Student: The target is Flowering-promoting factor 1-like protein 5, from Lolium.

Target sequence: MSAGGVWVFKNGTMELDHEAGTTKNALVYVPANETIRSLEMLERRLGSLGWERYYEDLAVVQLHKRDGSIDLISVPRDFSRLRSTHMYDIVVKNRDQFKVVDVPASGSTSSSTN

Starting binder: MIEEFFEDEDGTRFYFTSDDESVSILDPEFREAVRRAVEFLRENYPDVRRVEVWIAVKIGGRPQDVRVTVEFPPEQ

Predicted complex (target, then binder):
């Protein structure tokens, strides 16, 4: 069973274009087998791996390493806007530390609107 | 926005879009970042035929977000 789909570019962001149902991805921190559920969790784990803030504003947080690497991680400040494109980039830049998994469609996840 | 196309020795195709036209996707550092991503995706997501990765890099000390669509060749 392949989770087929076509990635579409729209408004500066690429998203998976679903057709049969809603499929979501989750970012998992492999050493603890924990799903990353907030920006705070993500930054804590990336911080332990040597990532430091490079830039931030109300919309985005960007992290880098100081070792002369050109790698940059950009994630939305609002964690609910994290897309699979961000997740794949994180995984590629932190091999063996994160993975992307498919989660079953669970309906709307507007869990908090503080 | 999808302006540039490149095919590697294995038949893998790449489509690039960028927000900053002053950045060259021919940059060796950028190409190396893409190569790392492709190798990782081949090893860990072999069922994926087409994927988009958001490559965020510092080029010339400036942050750049480049979106790369990768199409893997058919089997064999």
């Amino acid at each position: 069973m392949s989770a087929g789909g076509v990635w579409v570019f729209k408004n500066g962001t690429m998203e998976l274009d679903h057709e049969a149902g809603t499929t979501k991805n989750a970012l998992v921190y492999v050493p603890a087998n924990e799903t990353i559920r907030s920006l705070e969790m993500l930054e804590r784990r990336l911080g332990s791996l040597g990532w430091e803030r490079y830039y931030e504003d109300l919309a985005v947080v960007q992290l880098h390493k100081r070792d002369g690497s050109i790698d940059l991680i950009s994630v939305p400040r609002d964690f609910s806007r994290l897309r699979s494109t961000h997740m794949y980039d994180i995984v590629v830049k932190n091999r063996d530390q994160f993975k992307v998994v498919d989660v079953p469609a669970s309906g709307s996840t507007s869990s908090s609107t503080n | 926005m999808i302006e540039e196309f490149f095919e590697d020795e294995d038949g893998t195709r790449f489509y690039f879009t960028s927000d900053d036209e002053s950045v060259s996707i021919l940059d060796p550092e950028f190409r190396e970042a893409v190569r790392r991503a492709v190798e990782f995706l081949r090893e860990n997501y072999p069922d994926v035929r087409r994927v988009e990765v958001w490559i965020a890099v510092k080029i010339g000390g400036r942050p750049q977000d480049v979106r790369v669509t990768v199409e893997f060749p058919p089997e064999q």

The effects we discuss come from predicted structures and may differ from real binding.

What happens with V to S at position 53 of the binder?

Tutor: It is predicted to weaken binding. V53, on the binder's third strand, rests against target D89, while the serine variant has no reliable placement. A small polar residue probably supplies too little packing here.

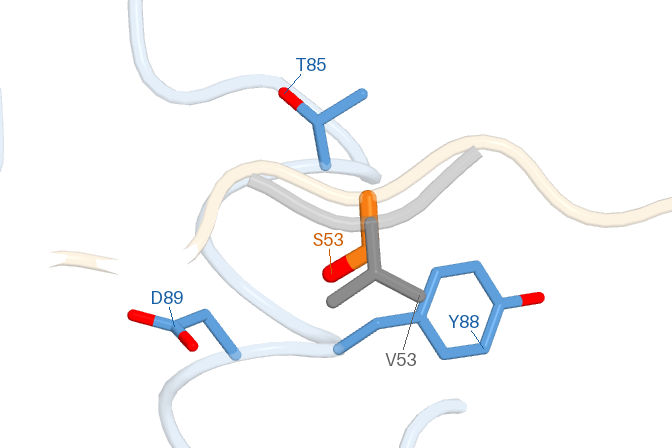
V to S at position 53, overlaid on the earlier pose near target T85, Y88 and D89, with the old side chain gray, the new orange and target residues blue. Dashes in these pictures mark polar contacts in a single prediction; the discussion ignores those that don't recur across predictions.

Student: And I to L at position 55?

Tutor: That comes out behind in the prediction. I55, on the same strand, only grazes target D89 and K93, yet leucine leaves the docking uncertain. Such faint contacts don't explain the loss.

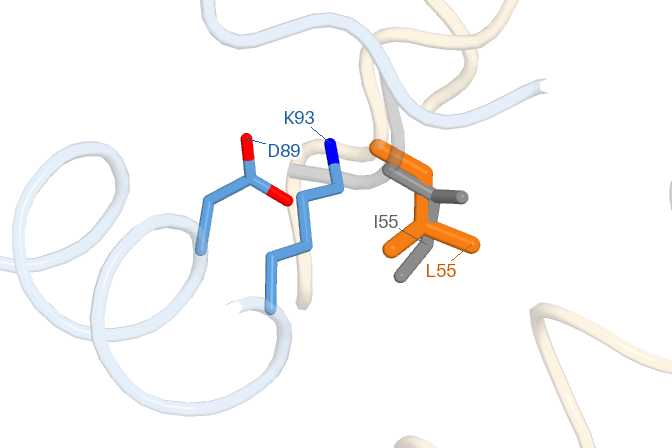
I to L at position 55, with target D89 and K93.

Student: What about I to T at position 55, A to H at 56 and D to N at 65?

Tutor: The set is computed to be unfavorable, with no trustworthy pose. Binder A56 lies against target L72, and its backbone hydrogen-bonds to L72 and K93; I55 and D65 hardly reach the target. Histidine might crowd the strand pairing, but its effect isn't isolated.

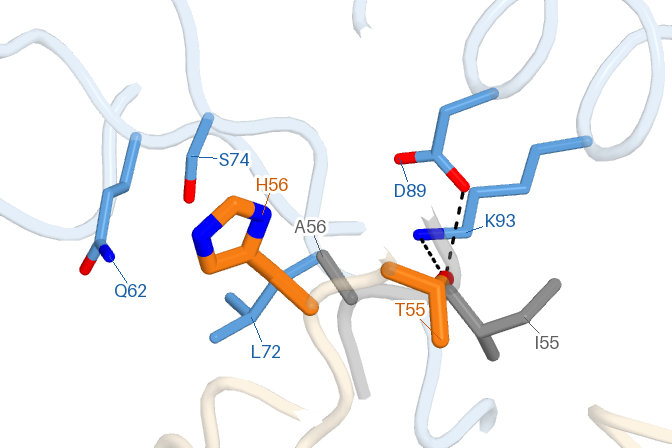
A to H at position 56 and I to T at 55, with target L72, D89 and K93.

Student: Next is F to I at position 40, V to L at 57 and Q to V at 64.

Tutor: Together they are predicted to strengthen binding greatly, making this the incumbent, the best design so far. On the binder's helix, F40 touched target V91, V92 and R95; I40 touches just V92. L57 keeps valine's contact with target I70, and position 64 makes no lasting contact either way. Binder L41 now reaches target V92, and binder A56 gains a backbone hydrogen bond to D89. The helix and strand may seat better, though no single replacement can take the credit.

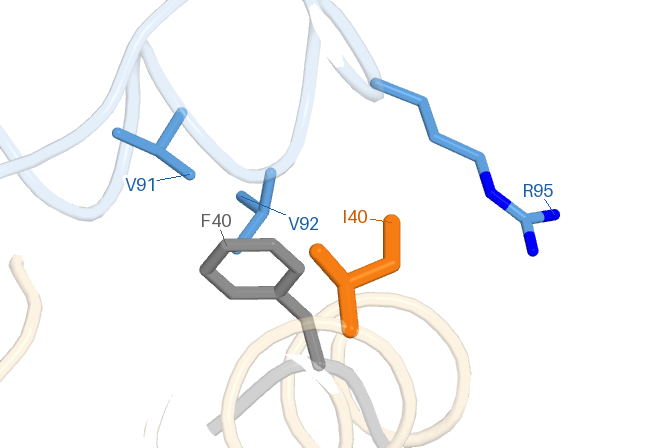
F to I at position 40, with target V91, V92 and R95.

Student: How does N to D at position 44 do?

Tutor: It falls far behind in the prediction. N44, on the helix, has no persistent target contact, and with aspartate the complex can't be placed reliably. The added negative charge may be responsible, but the contacts don't show how.

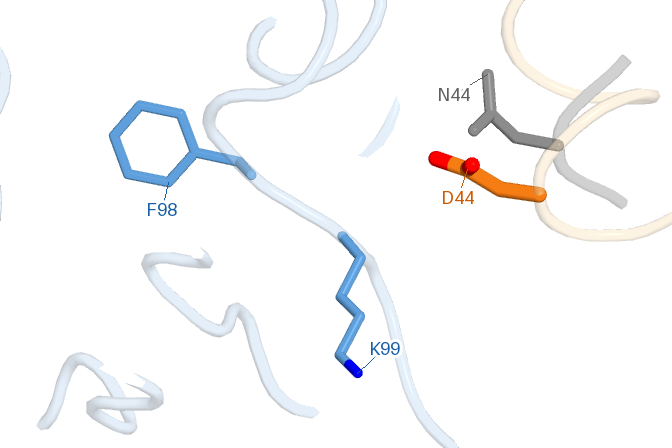
N to D at position 44, overlaid on the earlier pose near target F98 and K99.

Student: Suppose we combine I to V at position 40, K to P at 58 and R to Q at 67.

Tutor: That is predicted to diminish binding. V40 still meets target V92, and Q67 merely brushes the target. K58 packed against target Y54, I70 and L72 and hydrogen-bonded to H64, S69 and I70. P58 keeps only the packing on I70 and L72, and the pose moves. Proline lacks a backbone NH, so disrupted strand pairing is a plausible cause.

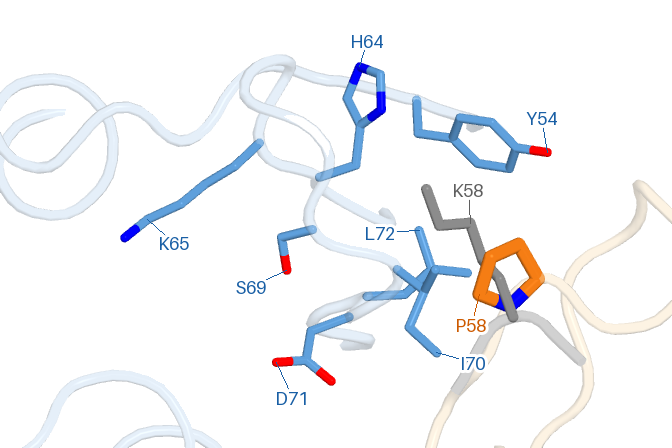
K to P at position 58, with target Y54, H64, S69, I70 and L72.

Student: What of W to A at position 54 with R to L at 67?

Tutor: The pair is computed to be favorable and becomes the incumbent. A54 gives up tryptophan's contact with target H86 but retains the packing and backbone hydrogen bond with T85. On the fourth strand, R67 skimmed target F9, and L67 skims T85. The large ring seems dispensable, though either replacement could supply the gain.

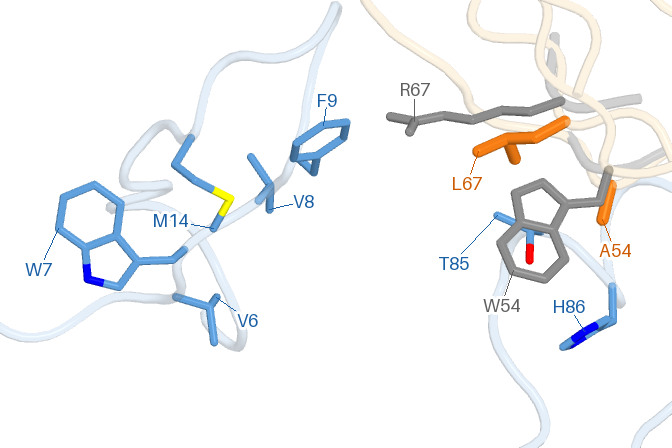
W to A at position 54 and R to L at 67, with target F9, T85 and H86.

Student: And Y to W at position 45 with G to L at 61?

Tutor: This round is predicted to weaken binding sharply. W45, in a binder loop, still packs against target Y88 and V100 but loses tyrosine's hydrogen bond to the V100 backbone. L61 gains a backbone hydrogen bond to target Y54, which glycine only grazed. Losing the tyrosine hydroxyl may be costly, or the turn at 61 may need glycine's flexibility.

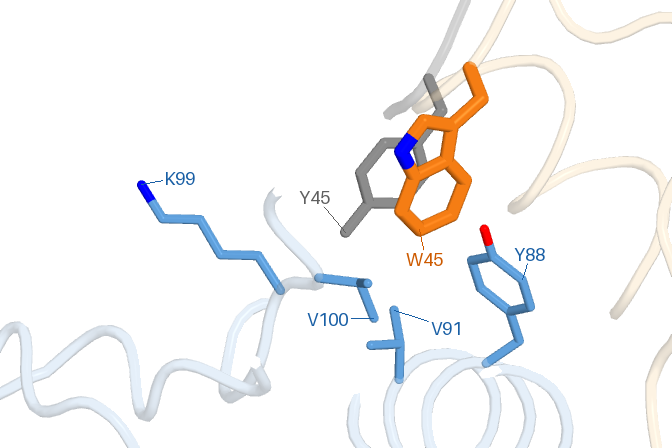
Y to W at position 45, with target Y88 and V100.

Student: Now I to L at position 40, K to F at 58 and P to Q at 63?

Tutor: The prediction puts that far behind. In the incumbent, I40 meets target V92, K58 pairs with I70, and P63 rests on L72. The variant has no dependable pose, so we can't tell which contact suffers.

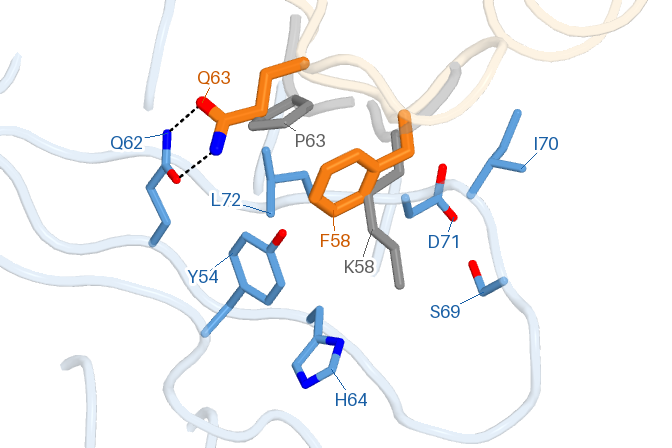
K to F at position 58 and P to Q at 63, with target Y54, H64, I70 and L72.

Student: What does D to T at position 65 do?

Tutor: Predicted binding is about unchanged, so the incumbent stays. Both side chains just brush target S74 from the fourth strand, suggesting that the negative charge contributes little.

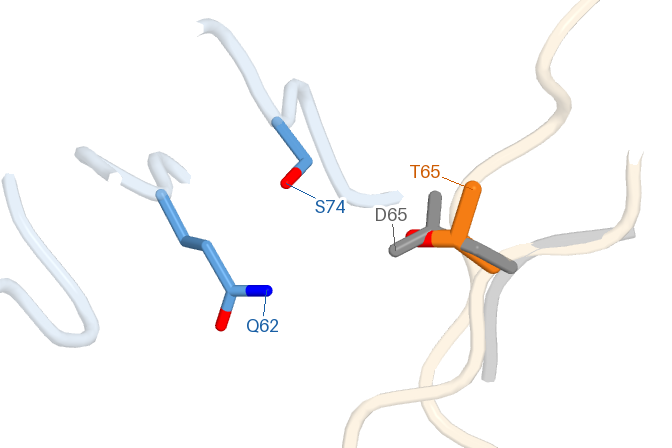
D to T at position 65, with target Q62 and S74.

Student: And K to I at position 58?

Tutor: It comes out roughly level in the prediction and isn't kept. Isoleucine loses the hydrogen bonds to target H64 and S69 and the packing on I70, but preserves packing on Y54 and L72 and the backbone bond with I70. Those surviving contacts apparently matter more than lysine's charged tip.

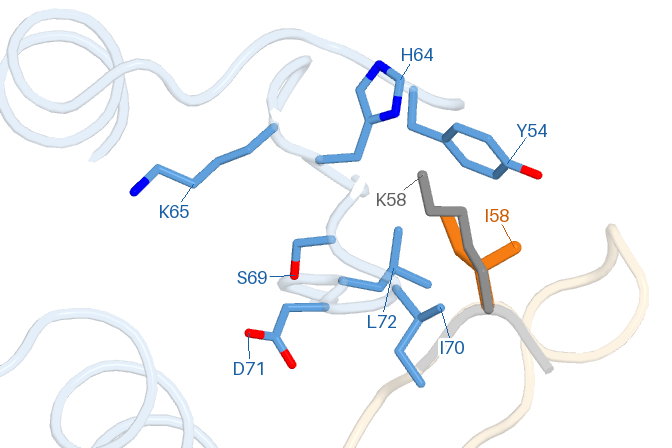
K to I at position 58, with target Y54, H64, S69, I70 and L72.

Student: How about I to M at position 55?

Tutor: This is predicted to boost binding and gives a new incumbent. Methionine, like isoleucine, only grazes target D89 and K93, and binder L41 loses a contact with Y88, so the contacts don't account for it. An unbranched chain may fit where leucine did not.

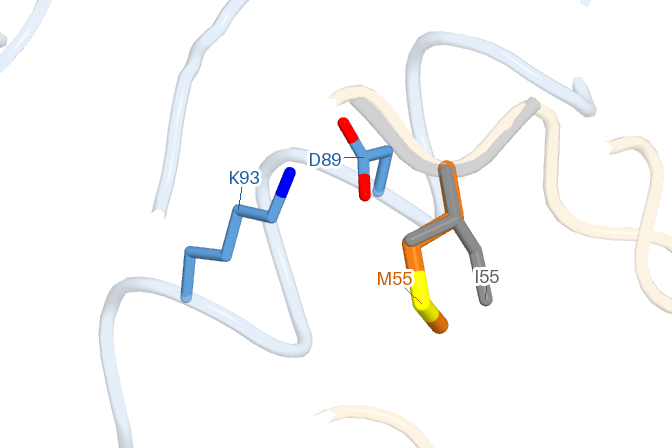
I to M at position 55, with target D89 and K93.

Student: What follows from A to Q at position 37?

Tutor: It is computed to be strongly unfavorable. Both residues face target V92 from the helix, but with glutamine the binder shifts. Its P63 leaves target L72, while new contacts form with S74, S69 and Y54. The longer polar chain probably suits this close hydrophobic approach poorly.

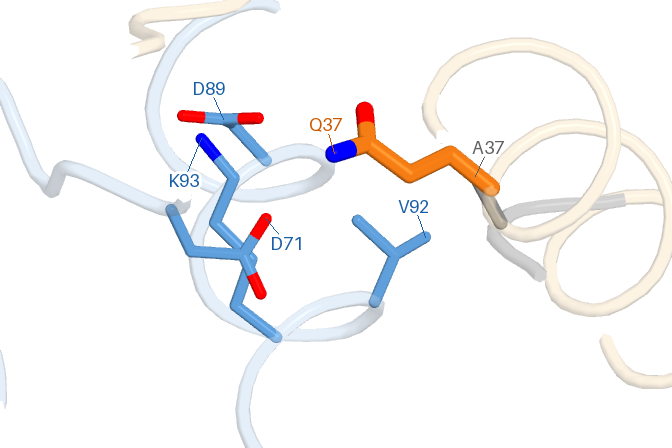
A to Q at position 37, with target D89, V92 and K93.

Student: Consider A to Y at position 54, P to F at 63 and L to H at 67.

Tutor: They are predicted to diminish binding greatly. The new tyrosine keeps the target T85 contacts and adds H86, F63 holds target L72 but loses target Y54, and H67 no longer brushes T85. The pose moves, perhaps to accommodate the extra bulk, though the blame can't be divided.

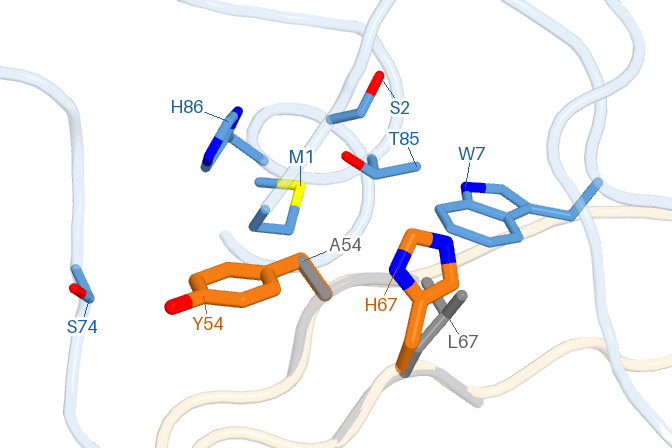
A to Y at position 54 and L to H at 67, with the old binder overlaid on the new pose near target W7, T85 and H86.

Student: And A to F at position 33?

Tutor: That lands far behind in the prediction. A33, on the helix, scarcely reaches target I70. Phenylalanine presses against D71 and K93, and binder P63 loses target L72. A large nonpolar ring seems ill suited to these charged neighbors.

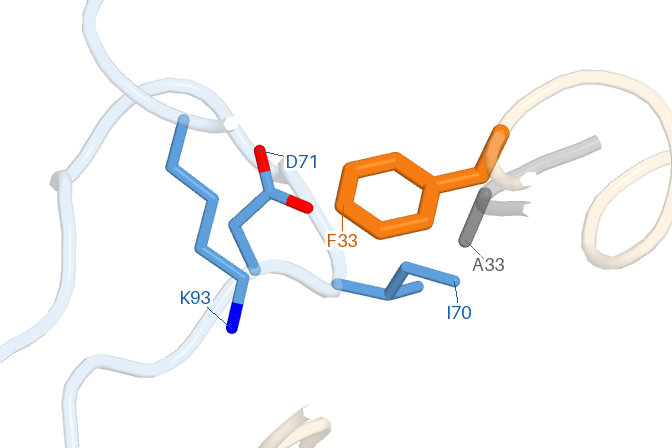
A to F at position 33, with target I70, D71 and K93.

Student: What about T to Q at position 12, L to N at 26 and N to D at 44?

Tutor: The combination is predicted to weaken binding. Positions 12 and 26 make no consistent target contact before or after. N44 now grazes target D96; D44 forms a salt bridge with R95 but sits near D96's like charge. Repulsion may offset the bridge, which would fit aspartate's earlier result.

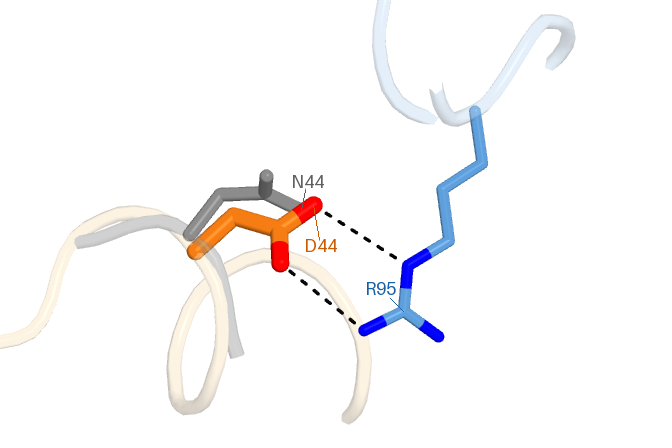
N to D at position 44, with the old binder overlaid on the new pose near target R95.

Student: And T to Q at position 12 with D to R at 65?

Tutor: That is computed to be unfavorable. Position 12 again stays clear of the target. R65 packs against target S74, which aspartate only brushed, and binder A56 and K58 gain contacts too. These gains don't explain the decline, and either replacement could cause it.

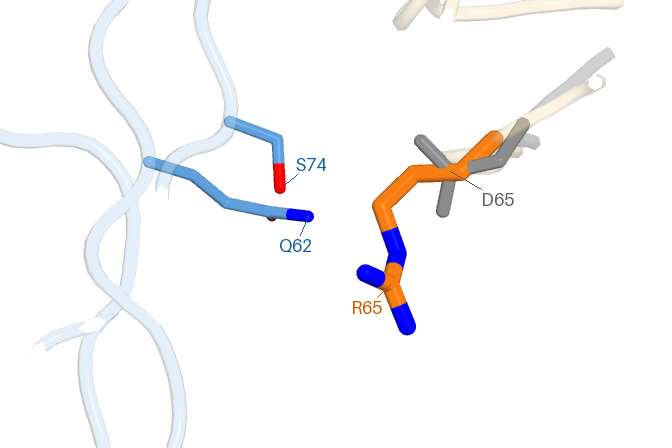
D to R at position 65, with target Q62 and S74.

Student: Which design is best overall?

Tutor: The incumbent carrying I40, A54, M55, L57, V64 and L67, which is predicted to bind far more strongly than the start.

Its sequence is: MIEEFFEDEDGTRFYFTSDDESVSILDPEFREAVRRAVEILRENYPDVRRVEVAMALKIGGRPVDVLVTVEFPPEQ

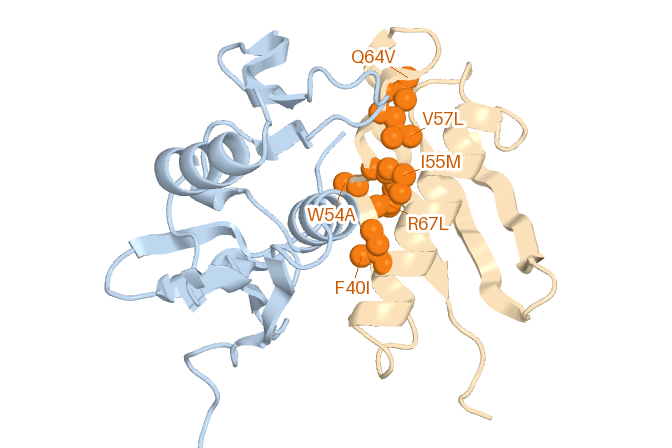
The final complex, with the target pale blue, the binder pale orange and side chains that differ from the start as orange spheres.

Student: So what does this target want from a binder?

Tutor: The predictions favor a strand whose backbone hydrogen-bonds to target T85, L72 and I70 through binder positions 54, 56 and 58. Alanine serves at 54 and 56, valine at 53 against target Y88 and D89, methionine at 55, and leucine at 57 against I70. Lysine or isoleucine at 58, with proline at 63, covers target Y54 and L72.

They also favor a helix presenting nonpolar A37, I40 and L41 to target V92, with binder E43 pairing with R95, followed by Y45 packing on Y88 and hydrogen-bonding to the V100 backbone.

They disfavor phenylalanine at 33, glutamine at 37, aspartate at 44, serine at 53 and leucine at 55. Proline at 58, tryptophan at 45 and added bulk at 54 or 56 also look risky, though those appeared only alongside other replacements.